# Antibody swaps against the SAND domain of Drosophila Deformed epidermal autoregulatory factor 1

Target SAND domain: SENPSTQHNEVFQIRCKTTCAELYRSKLGSGGRGRCVKYKDKWHTPSEFEHVCGRGSSKDWKRSIKYGGKSLQSLIDEGTLT

Starting antibody Fv, numbered sequentially along each chain: VH: EVQLVESGGGLVQPGGSLRLSCAASGFTFSIYSMNWVRQAPGKGLEWVGEINHTLLDYTTHYAESVKGRFTISRDDSKNSLYLQMNSLKTEDTAVYYCARDLNPHLGLFDSDYRVDPWGQGTTVTVSS VL: DIVMTQTPLSLSVTPGQPASISCKSSQSLTYSPNKSDLNWVLQKPGQSPQRLIYEGSNRASGVPDRFSGSGSGTDFTLKISRVEAEDVGVYYCMQDDALWTFGQGTKLEIK

The two are predicted to dock like this:
């Protein structure tokens, strides 16, 4: 196998509304300011992705973006995401 | 005056095809995702599918009951939404409505559109 | 799909009296404090549906203030403080967190 622990957990398949994208955890950056969300061939900050999906008014991408049915906030609270 | 006007309904035999149209006016059509909803006689509302706006590459999603038979498209230059219905079944008999998503895509805030336009619907009857 | 369950399915109300309709979702619809992907839609006899409440508690333009939405998480309520004859019709809750799903509808009648 390759880099089993790191590569298995690097990319999250996320959703905001009906739109799916890839979150690259290593690119998240402090406060989520990194361009870590890949949608098709374009990179976004989590806040930019939230806006494209029609959730810009929430101003809370951690709650608007989900992985496996859980908000990113929930994953942060349980220690799965930093 | 935000308006959605559906057209193209009619009587068709099972296995046939119809194309529905929805003409939009009074709002910036291109920045909203759009939906089709239907209501069979005496039944509740059932979501049929959606088409996203250009920043989400016009991606579509469908209810399982219509997947593979129905195709949603849009033409932003004509402010129009379409539903191509193929291989129609008697259970597709319904009034079909187009409906706009609540919030647009904006680079800033989505602040001034709380109008919820639904069209008056167009009737599709699938019968021998 | 997120399953939406309404109760009651039928409601008969004396004019001037309050009415209350409950909606439960199979998943949480709350995405921000005081904001949920929960809508209430009214279809009056012979008419197209119209949205009454959006984001859980906000009245759509032109909706009288006797209508109010409340709730969070998976439990939501539509209240009509004083029912009028023009309020008859079928009320649906609907979620737009993901692919839209509707409750079964609640038919409101005047007795």
């Amino acid at each position: 196998s390759e880099n089993p622990s790191t590569q298995h957990n690097e990319v999250f398949q996320i959703r905001c509304k009906t739109t799916c994208a890839e979150l690259y955890r290593s690119k998240l950056g402090s406060g989520g300011r990194g361009r870590c969300v890949k949608y098709k061939d374009k990179w976004h900050t989590p806040s930019e992705f939230e806006h494209v999906c029609g959730r810009g008014s929430s101003k809370d991408w951690k709650r608007s973006i989900k992985y496996g049915g859980k908000s990113l906030q929930s994953l942060i609270d349980e220690g799965t995401l930093t | 005056e935000v308006q959605l006007v559906e057209s193209g309904g009619g009587l068709v035999q099972p296995g046939g095809s119809l194309r529905l149209s929805c003409a939009a006016s009074g709002f910036t059509f291109s920045i909203y995702s759009m939906n089709w909803v239907r209501q069979a006689p005496g039944k509740g509302l059932e979501w049929v599918g959606e088409i996203n706006h250009t920043l989400l590459d016009y991606t579509t999603h469908y209810a399982e009951s219509v997947k593979g038979r129905f195709t949603i498209s849009r033409d932003d230059s004509k402010n129009s939404l379409y539903l191509q219905m193929n291989s129609l079944k008697t259970e597709d008999t319904a009034v079909y409505y187009c409906a706009r998503d609540l919030n647009p895509h904006l680079g800033l805030f989505d602040s001034d559109y709380r109008v919820d336009p639904w069209g008056q619907g167009t009737t599709v009857t699938v019968s021998s | 799909d997120i399953v939406m369950t309404q109760t009651p399915l039928s409601l008969s109300v004396t004019p001037g009296q309050p009415a209350s309709i409950s909606c439960k979702s199979s998943q949480s619809l709350t995405y921000s404090p005081n904001k949920s992907d929960l809508n209430w839609v009214l279809q009056k006899p012979g008419q197209s549906p119209q949205r009454l409440i959006y984001e859980g508690s906000n009245r759509a333009s032109g909706v009288p203030d006797r209508f109010s939405g409340s709730g969070s998480g998976t439990d939501f309520t539509l209240k009509i403080s004083r029912v009028e004859a023009e309020d008859v019709g079928v009320y649906y809750c609907m979620q737009d967190d993901a692919l839209w799903t509707f409750g079964q509808g609640t038919k409101l009648e005047i007795k």

None of these binders has been made or tested, so every structure and outcome is a computed prediction.

## 1. Light Y31E

Q: Light Y31 in CDR-L1 rests against target R55 and S58. What does glutamate do here?

A: Predicted affinity is lower, so the starting design remains the current lead. Light E31 contacts target R63, S71 and S74 instead, and light D97 loses its salt bridge to target R55. The ring probably helps seat the light chain.

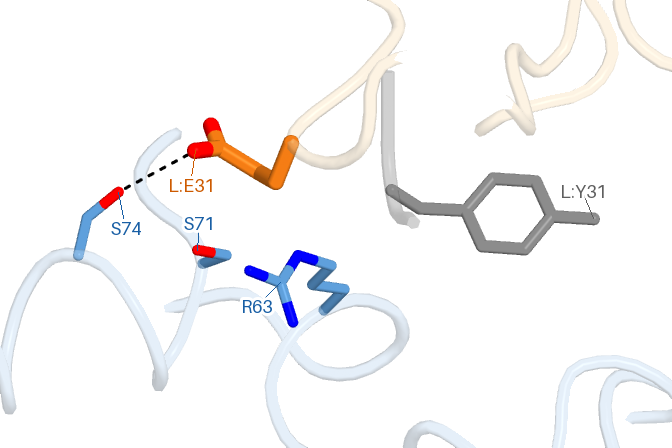
Light Y31E near target R63, S71 and S74 (blue), with the old side chain (gray) overlaid on the pose of the new (orange). Throughout, dashed lines are the polar contacts of just the one model drawn; a bond that most other predictions lack is treated as absent in the text.

## 2. Heavy N52A

Q: Heavy N52 in CDR-H2 grazes target T18 and T19. What if it shrinks to alanine?

A: The swap is predicted to be tolerated but is not kept. Alanine makes no lasting contact, suggesting the amide contributes little.

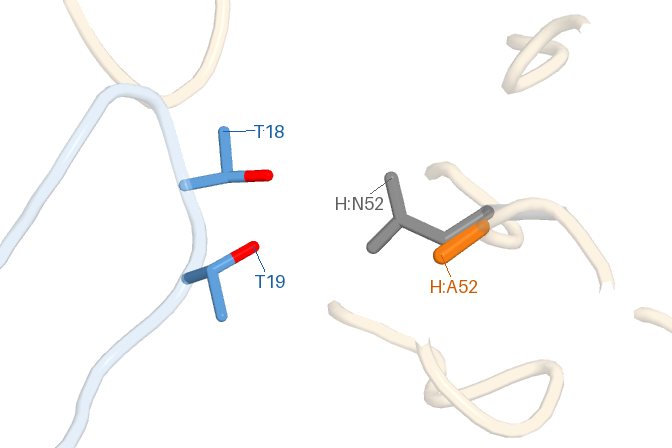
Heavy N52A beside target T18 and T19.

## 3. Light K35N

Q: Light K35 in CDR-L1 hydrogen-bonds to the backbone of target S57. How does asparagine compare?

A: Predicted affinity is similar, and lysine stays. The bond disappears, but new contacts, including heavy L108 against target S57, may compensate.

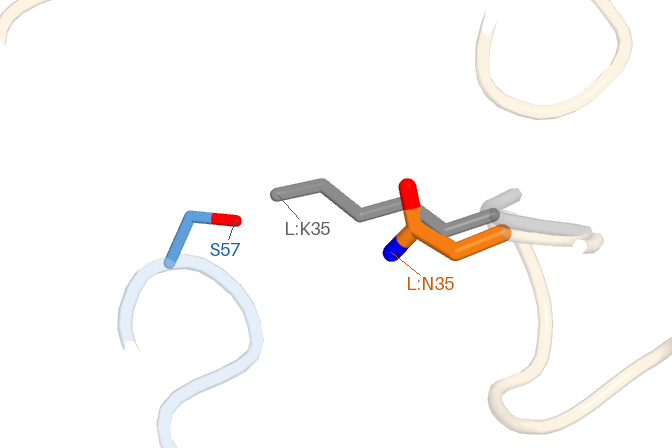
Light K35N beside target S57.

## 4. Heavy D57I, light Y31N and light D97E

Q: Heavy D57 in CDR-H2 touches target K40, light Y31 covers target R55 and S58, and light D97 in CDR-L3 pairs with target R15, R55 and K66. What if all three change?

A: The combination is predicted to be severely damaging and is dropped. No reliable pose emerges, so contacts cannot explain the loss, and no single swap can be blamed.

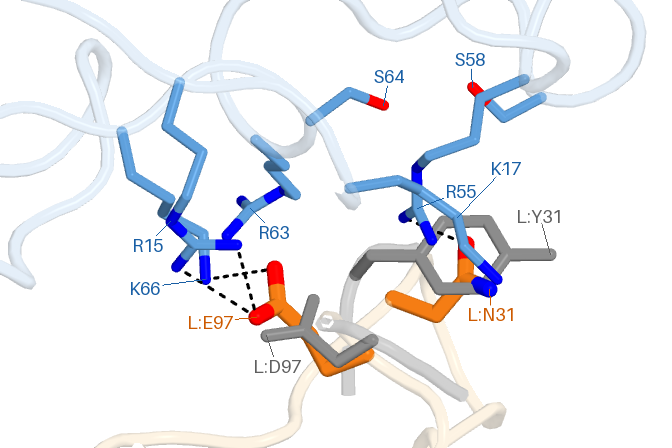
Light Y31N and D97E near target R15, R55, S58 and K66.

## 5. Heavy H105Y, light S32G and light A98E

Q: Heavy H105 in CDR-H3 lies against target V52. Light S32 brushes target R63, while light A98 skims target R15 and T18. How do these swaps fare?

A: Together they leave predicted affinity about level and are not adopted. Heavy Y105 adds a backbone hydrogen bond to target H51, and light E98 forms a salt bridge with target R15. Light L99 leaves target T18, perhaps offsetting those gains.

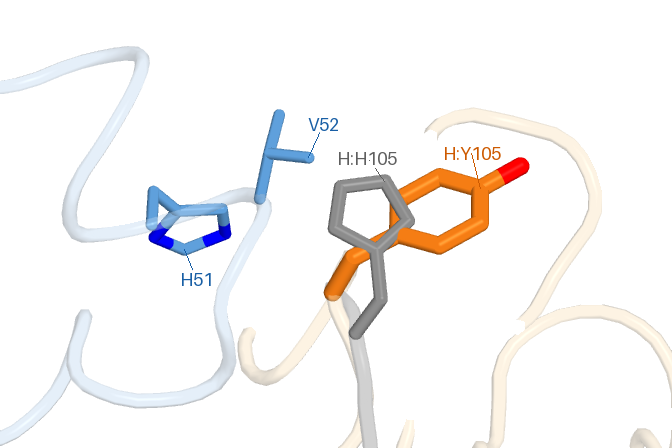
Heavy H105Y beside target H51 and V52.

## 6. Light Y31F, P33K and L99P

Q: Light Y31 meets target R55 and S58, light P33 has no stable partner, and light L99 touches target T18. What follows from replacing them?

A: The design is predicted to be tolerated, and the current lead stands. Light F31 and P99 preserve the packing, which suggests that the ring of light Y31 matters more than its hydroxyl.

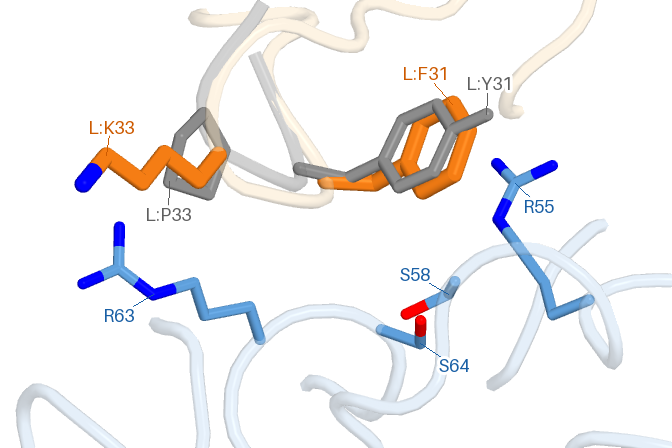
Light Y31F and P33K near target R55, S58, R63 and S64.

## 7. Heavy E50N

Q: Heavy E50 in CDR-H2 touches and hydrogen-bonds to target T18. What about a shorter, neutral side chain?

A: Little change in affinity is expected, and glutamate stays. Heavy N50 hardly reaches target T18, but heavy N52 now bonds to it, possibly filling in.

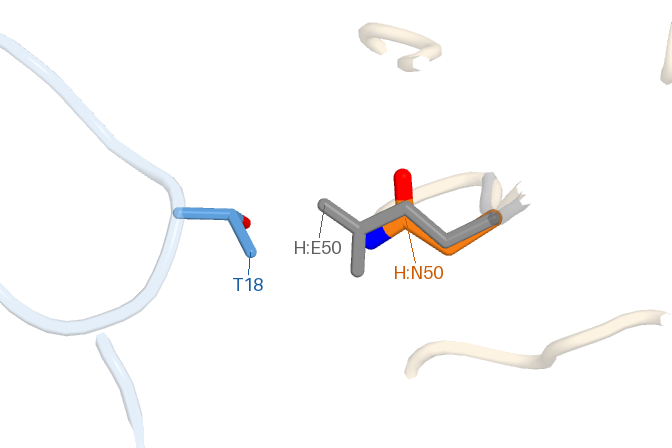
Heavy E50N beside target T18.

## 8. Heavy D110S

Q: Heavy D110 in CDR-H3 has no persistent target contact. Does its charge matter?

A: Serine is predicted to be tolerated but is not retained. It also stays clear of the target, which likely explains the indifference.

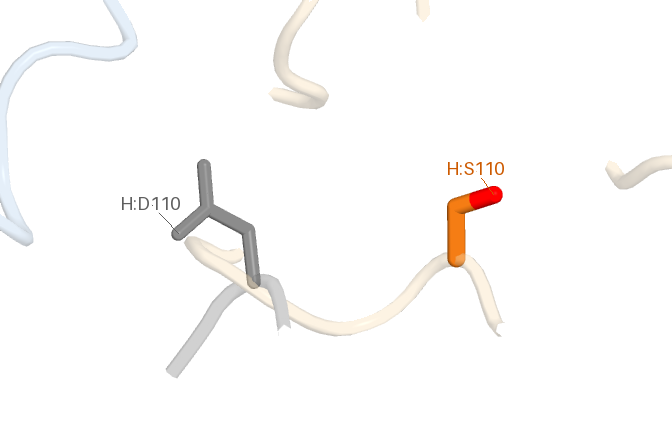
Heavy D110S, with the old binder overlaid on the new pose and no target residue close enough to draw.

## 9. Light D96Y

Q: Light D96 in CDR-L3 hydrogen-bonds through its backbone to target K17. How does tyrosine fare?

A: Predicted affinity holds steady, leaving the current lead in place. The bond survives, presumably because it needs no particular side chain.

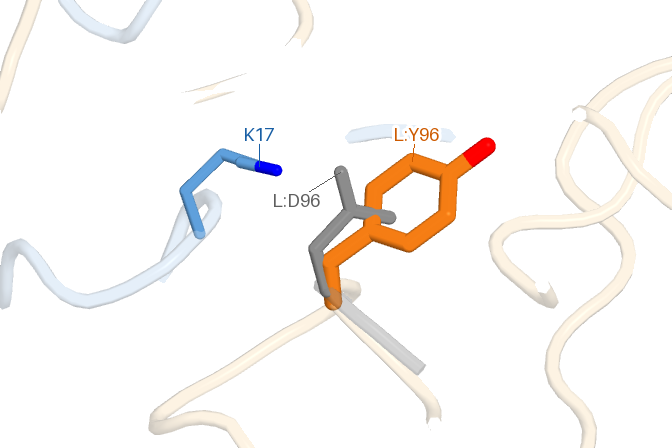
Light D96Y beside target K17.

## 10. Light A98D

Q: Light A98 in CDR-L3 skims target R15 and T18. What does a short acid do here?

A: It is expected to leave affinity much the same and is set aside. Aspartate only brushes target R15, K17 and T18, perhaps lacking the reach for a salt bridge.

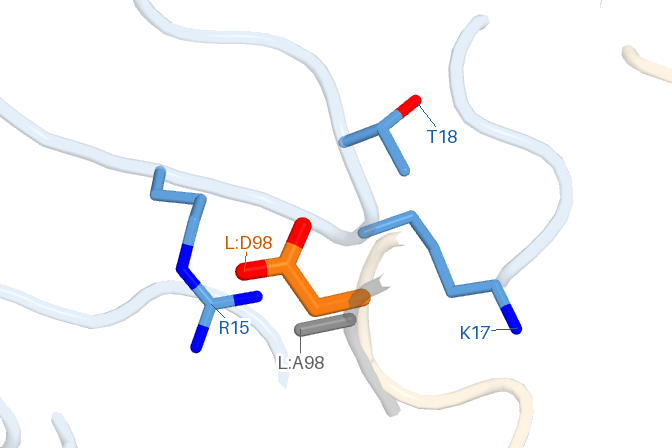
Light A98D near target R15, K17 and T18.

## 11. Light D97S

Q: Light D97 forms salt bridges with target R15, R55 and K66, and its backbone bonds to target R15. What happens with serine?

A: The swap is expected to reduce affinity and is rejected. Those interactions give way to glancing contacts, suggesting that this basic patch needs a negative partner.

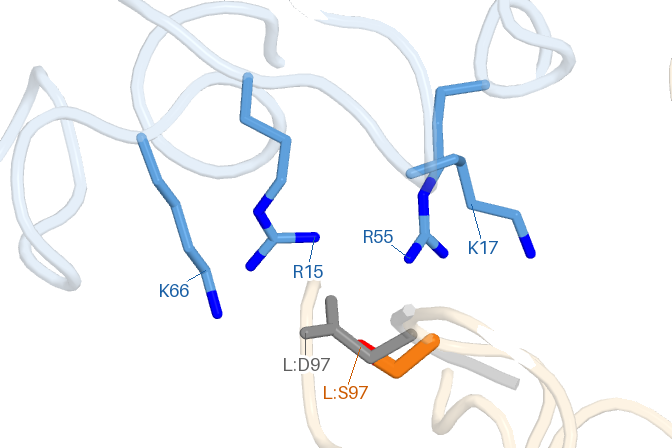
Light D97S near target R15, K17, R55 and K66.

## 12. Heavy N103S

Q: Heavy N103 in CDR-H3 grazes target G54. What if it becomes serine?

A: Predicted affinity hardly moves, and asparagine remains. Serine makes the same faint contact, so little seems to be at stake.

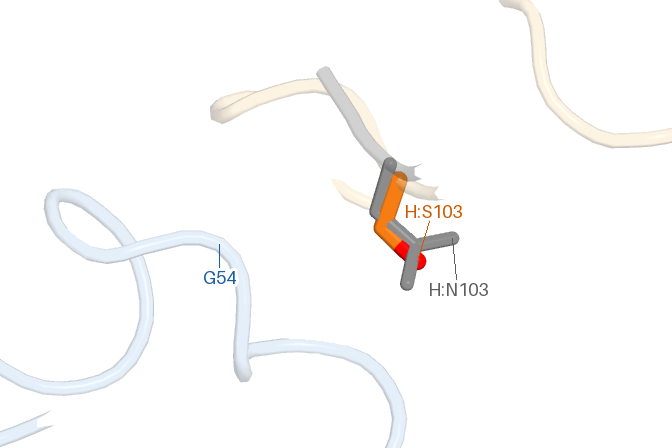
Heavy N103S beside target G54.

## 13. Light D97E

Q: Light D97 pairs with target R15, R55 and K66. What does a longer acid do by itself?

A: It is predicted to be advantageous, and this design becomes the current lead. Light E97 bridges target R15 and K66 but no longer R55. Light A98 settles against target K17 and T18, and heavy L55 against target V52. The extra reach may preserve charge pairing while letting nearby residues fit better. Design 4's loss therefore probably stems from its other swaps or the combination.

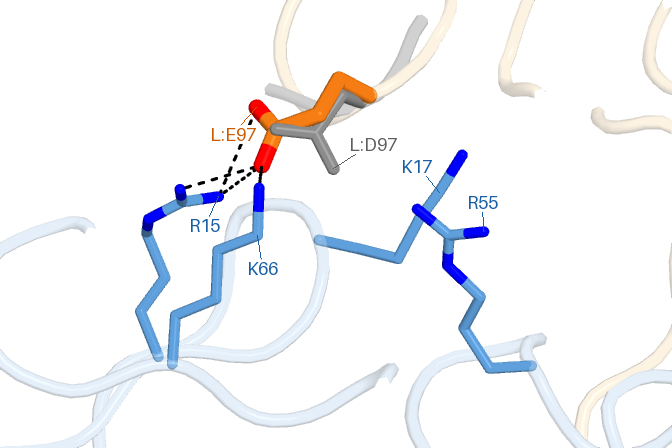
Light D97E near target R15, K17, R55 and K66.

## 14. Heavy N103S

Q: In the current lead, heavy N103 lies against target G54 and hydrogen-bonds to its backbone. How does serine fare now?

A: It is predicted to be tolerated, without displacing the current lead. Serine keeps those interactions, so a small polar group appears sufficient.

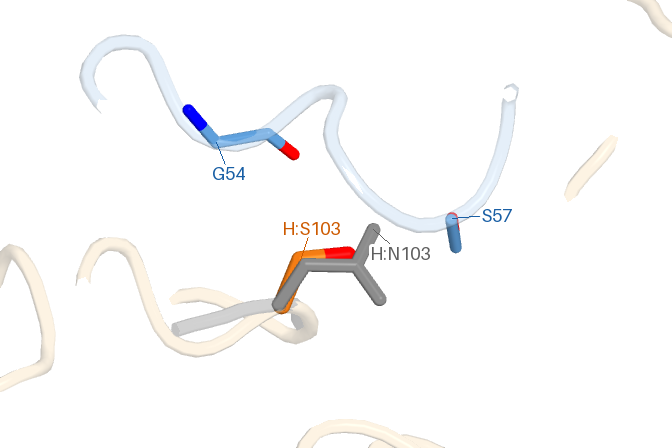
Heavy N103S near target G54 and S57.

## 15. Heavy N103S, light S32G and light A98Y

Q: Heavy N103 bonds to target G54, light S32 brushes target D60 and R63, and light A98 rests on target K17 and T18. What do these swaps do together?

A: Predicted affinity is slightly higher, and all three enter the current lead. Light Y98 lies against target R15 and T18, heavy S103 touches target G54 without the hydrogen bond, and light G32 grazes target R63. Tyrosine's broad face may suit the arginine, but no design isolates that swap.

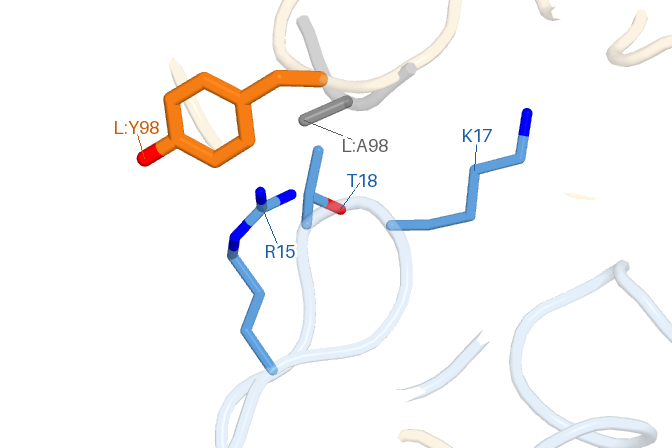
Light A98Y near target R15, K17 and T18.

## 16. Heavy H105Y

Q: Heavy H105 now sits against target G54. What does a larger ring bring?

A: It is expected to enhance affinity slightly and joins the current lead. Tyrosine rests on target V52. Covering that nonpolar side chain may outweigh the backbone hydrogen bonds that heavy L106 and G107 lose with target H51.

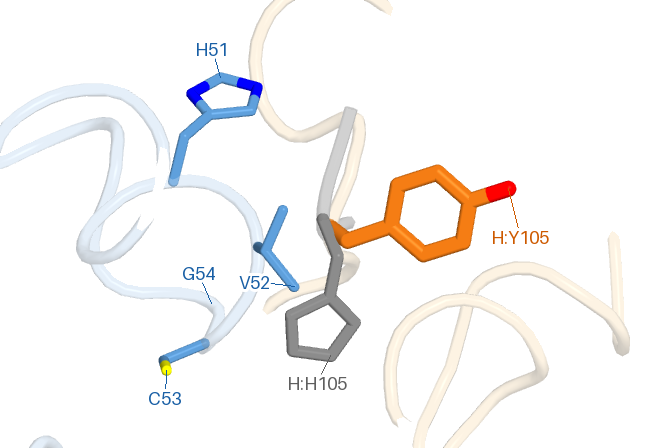
Heavy H105Y near target H51, V52, C53 and G54.

## 17. Heavy H53W

Q: Heavy H53 in CDR-H2 touches target V52 and hydrogen-bonds to its backbone. How does tryptophan compare?

A: Predicted affinity is about equal, so histidine stays. Tryptophan keeps those contacts, probably because it also offers a ring NH. Heavy Y105 trades packing on target V52 for a hydrogen bond to target H51.

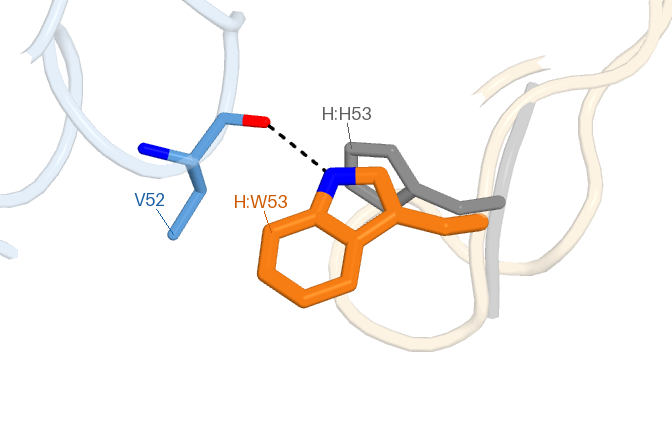
Heavy H53W beside target V52.

## 18. Light S28W, D37S and Y98Q

Q: In CDR-L1, light S28 has no regular partner, while light D37 forms salt bridges with target K17 and R55. Light Y98 covers target R15 and T18. What if all three change?

A: The design is predicted to be damaging and is discarded. Light S37 offers only a hydrogen bond to target R55, light Q98 makes faint contacts, and light W28 finds no partner. Lost charge pairing and ring packing are plausible causes, though their effects cannot be separated.

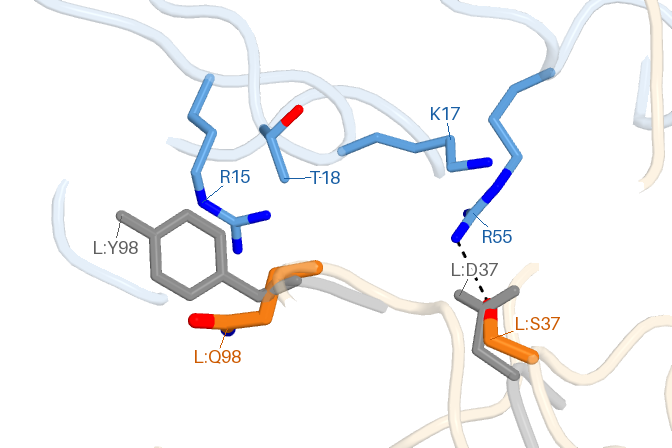
Light Y98Q and D37S near target R15, K17, T18 and R55.

## What this target wants

The best overall is design 16, which carries heavy N103S and H105Y with light S32G, D97E and A98Y. Its predicted affinity is far higher than the starting design's, and confidence in its modelled interface is moderate.

Final design: VH: EVQLVESGGGLVQPGGSLRLSCAASGFTFSIYSMNWVRQAPGKGLEWVGEINHTLLDYTTHYAESVKGRFTISRDDSKNSLYLQMNSLKTEDTAVYYCARDLSPYLGLFDSDYRVDPWGQGTTVTVSS VL: DIVMTQTPLSLSVTPGQPASISCKSSQSLTYGPNKSDLNWVLQKPGQSPQRLIYEGSNRASGVPDRFSGSGSGTDFTLKISRVEAEDVGVYYCMQDEYLWTFGQGTKLEIK

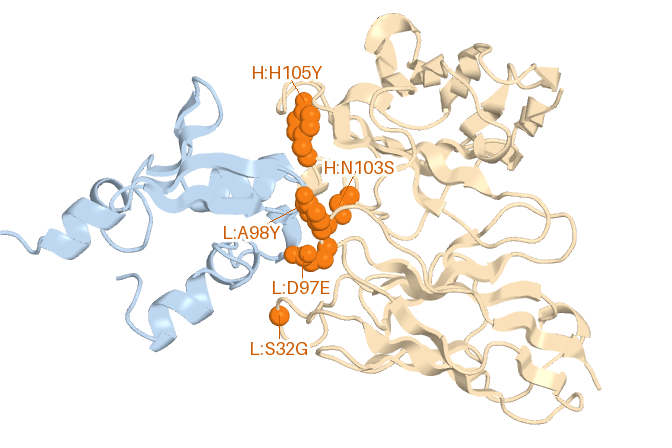
The final complex, with the target pale blue, the binder pale orange and side chains that differ from the start as orange spheres.

The predictions favor acids facing target R15, K17, R55 and K66. The clearest case is light position 97, where glutamate outperforms aspartate and serine falls behind. Light D37 serves the same patch, though its loss appears only alongside other swaps.

They also favor aromatic rings: tyrosine or phenylalanine at light 31 against target R55 and S58, tyrosine at heavy 105 against target V52, and possibly tyrosine at light 98. Heavy H53, L55 and L56 add packing around target V52, while heavy E50, heavy H61 and light L99 surround target T18.

The predictions argue against removing the acids at the basic patch or replacing the light 31 ring with glutamate. They show little to gain from single swaps at loosely engaged positions such as heavy 52 and 110.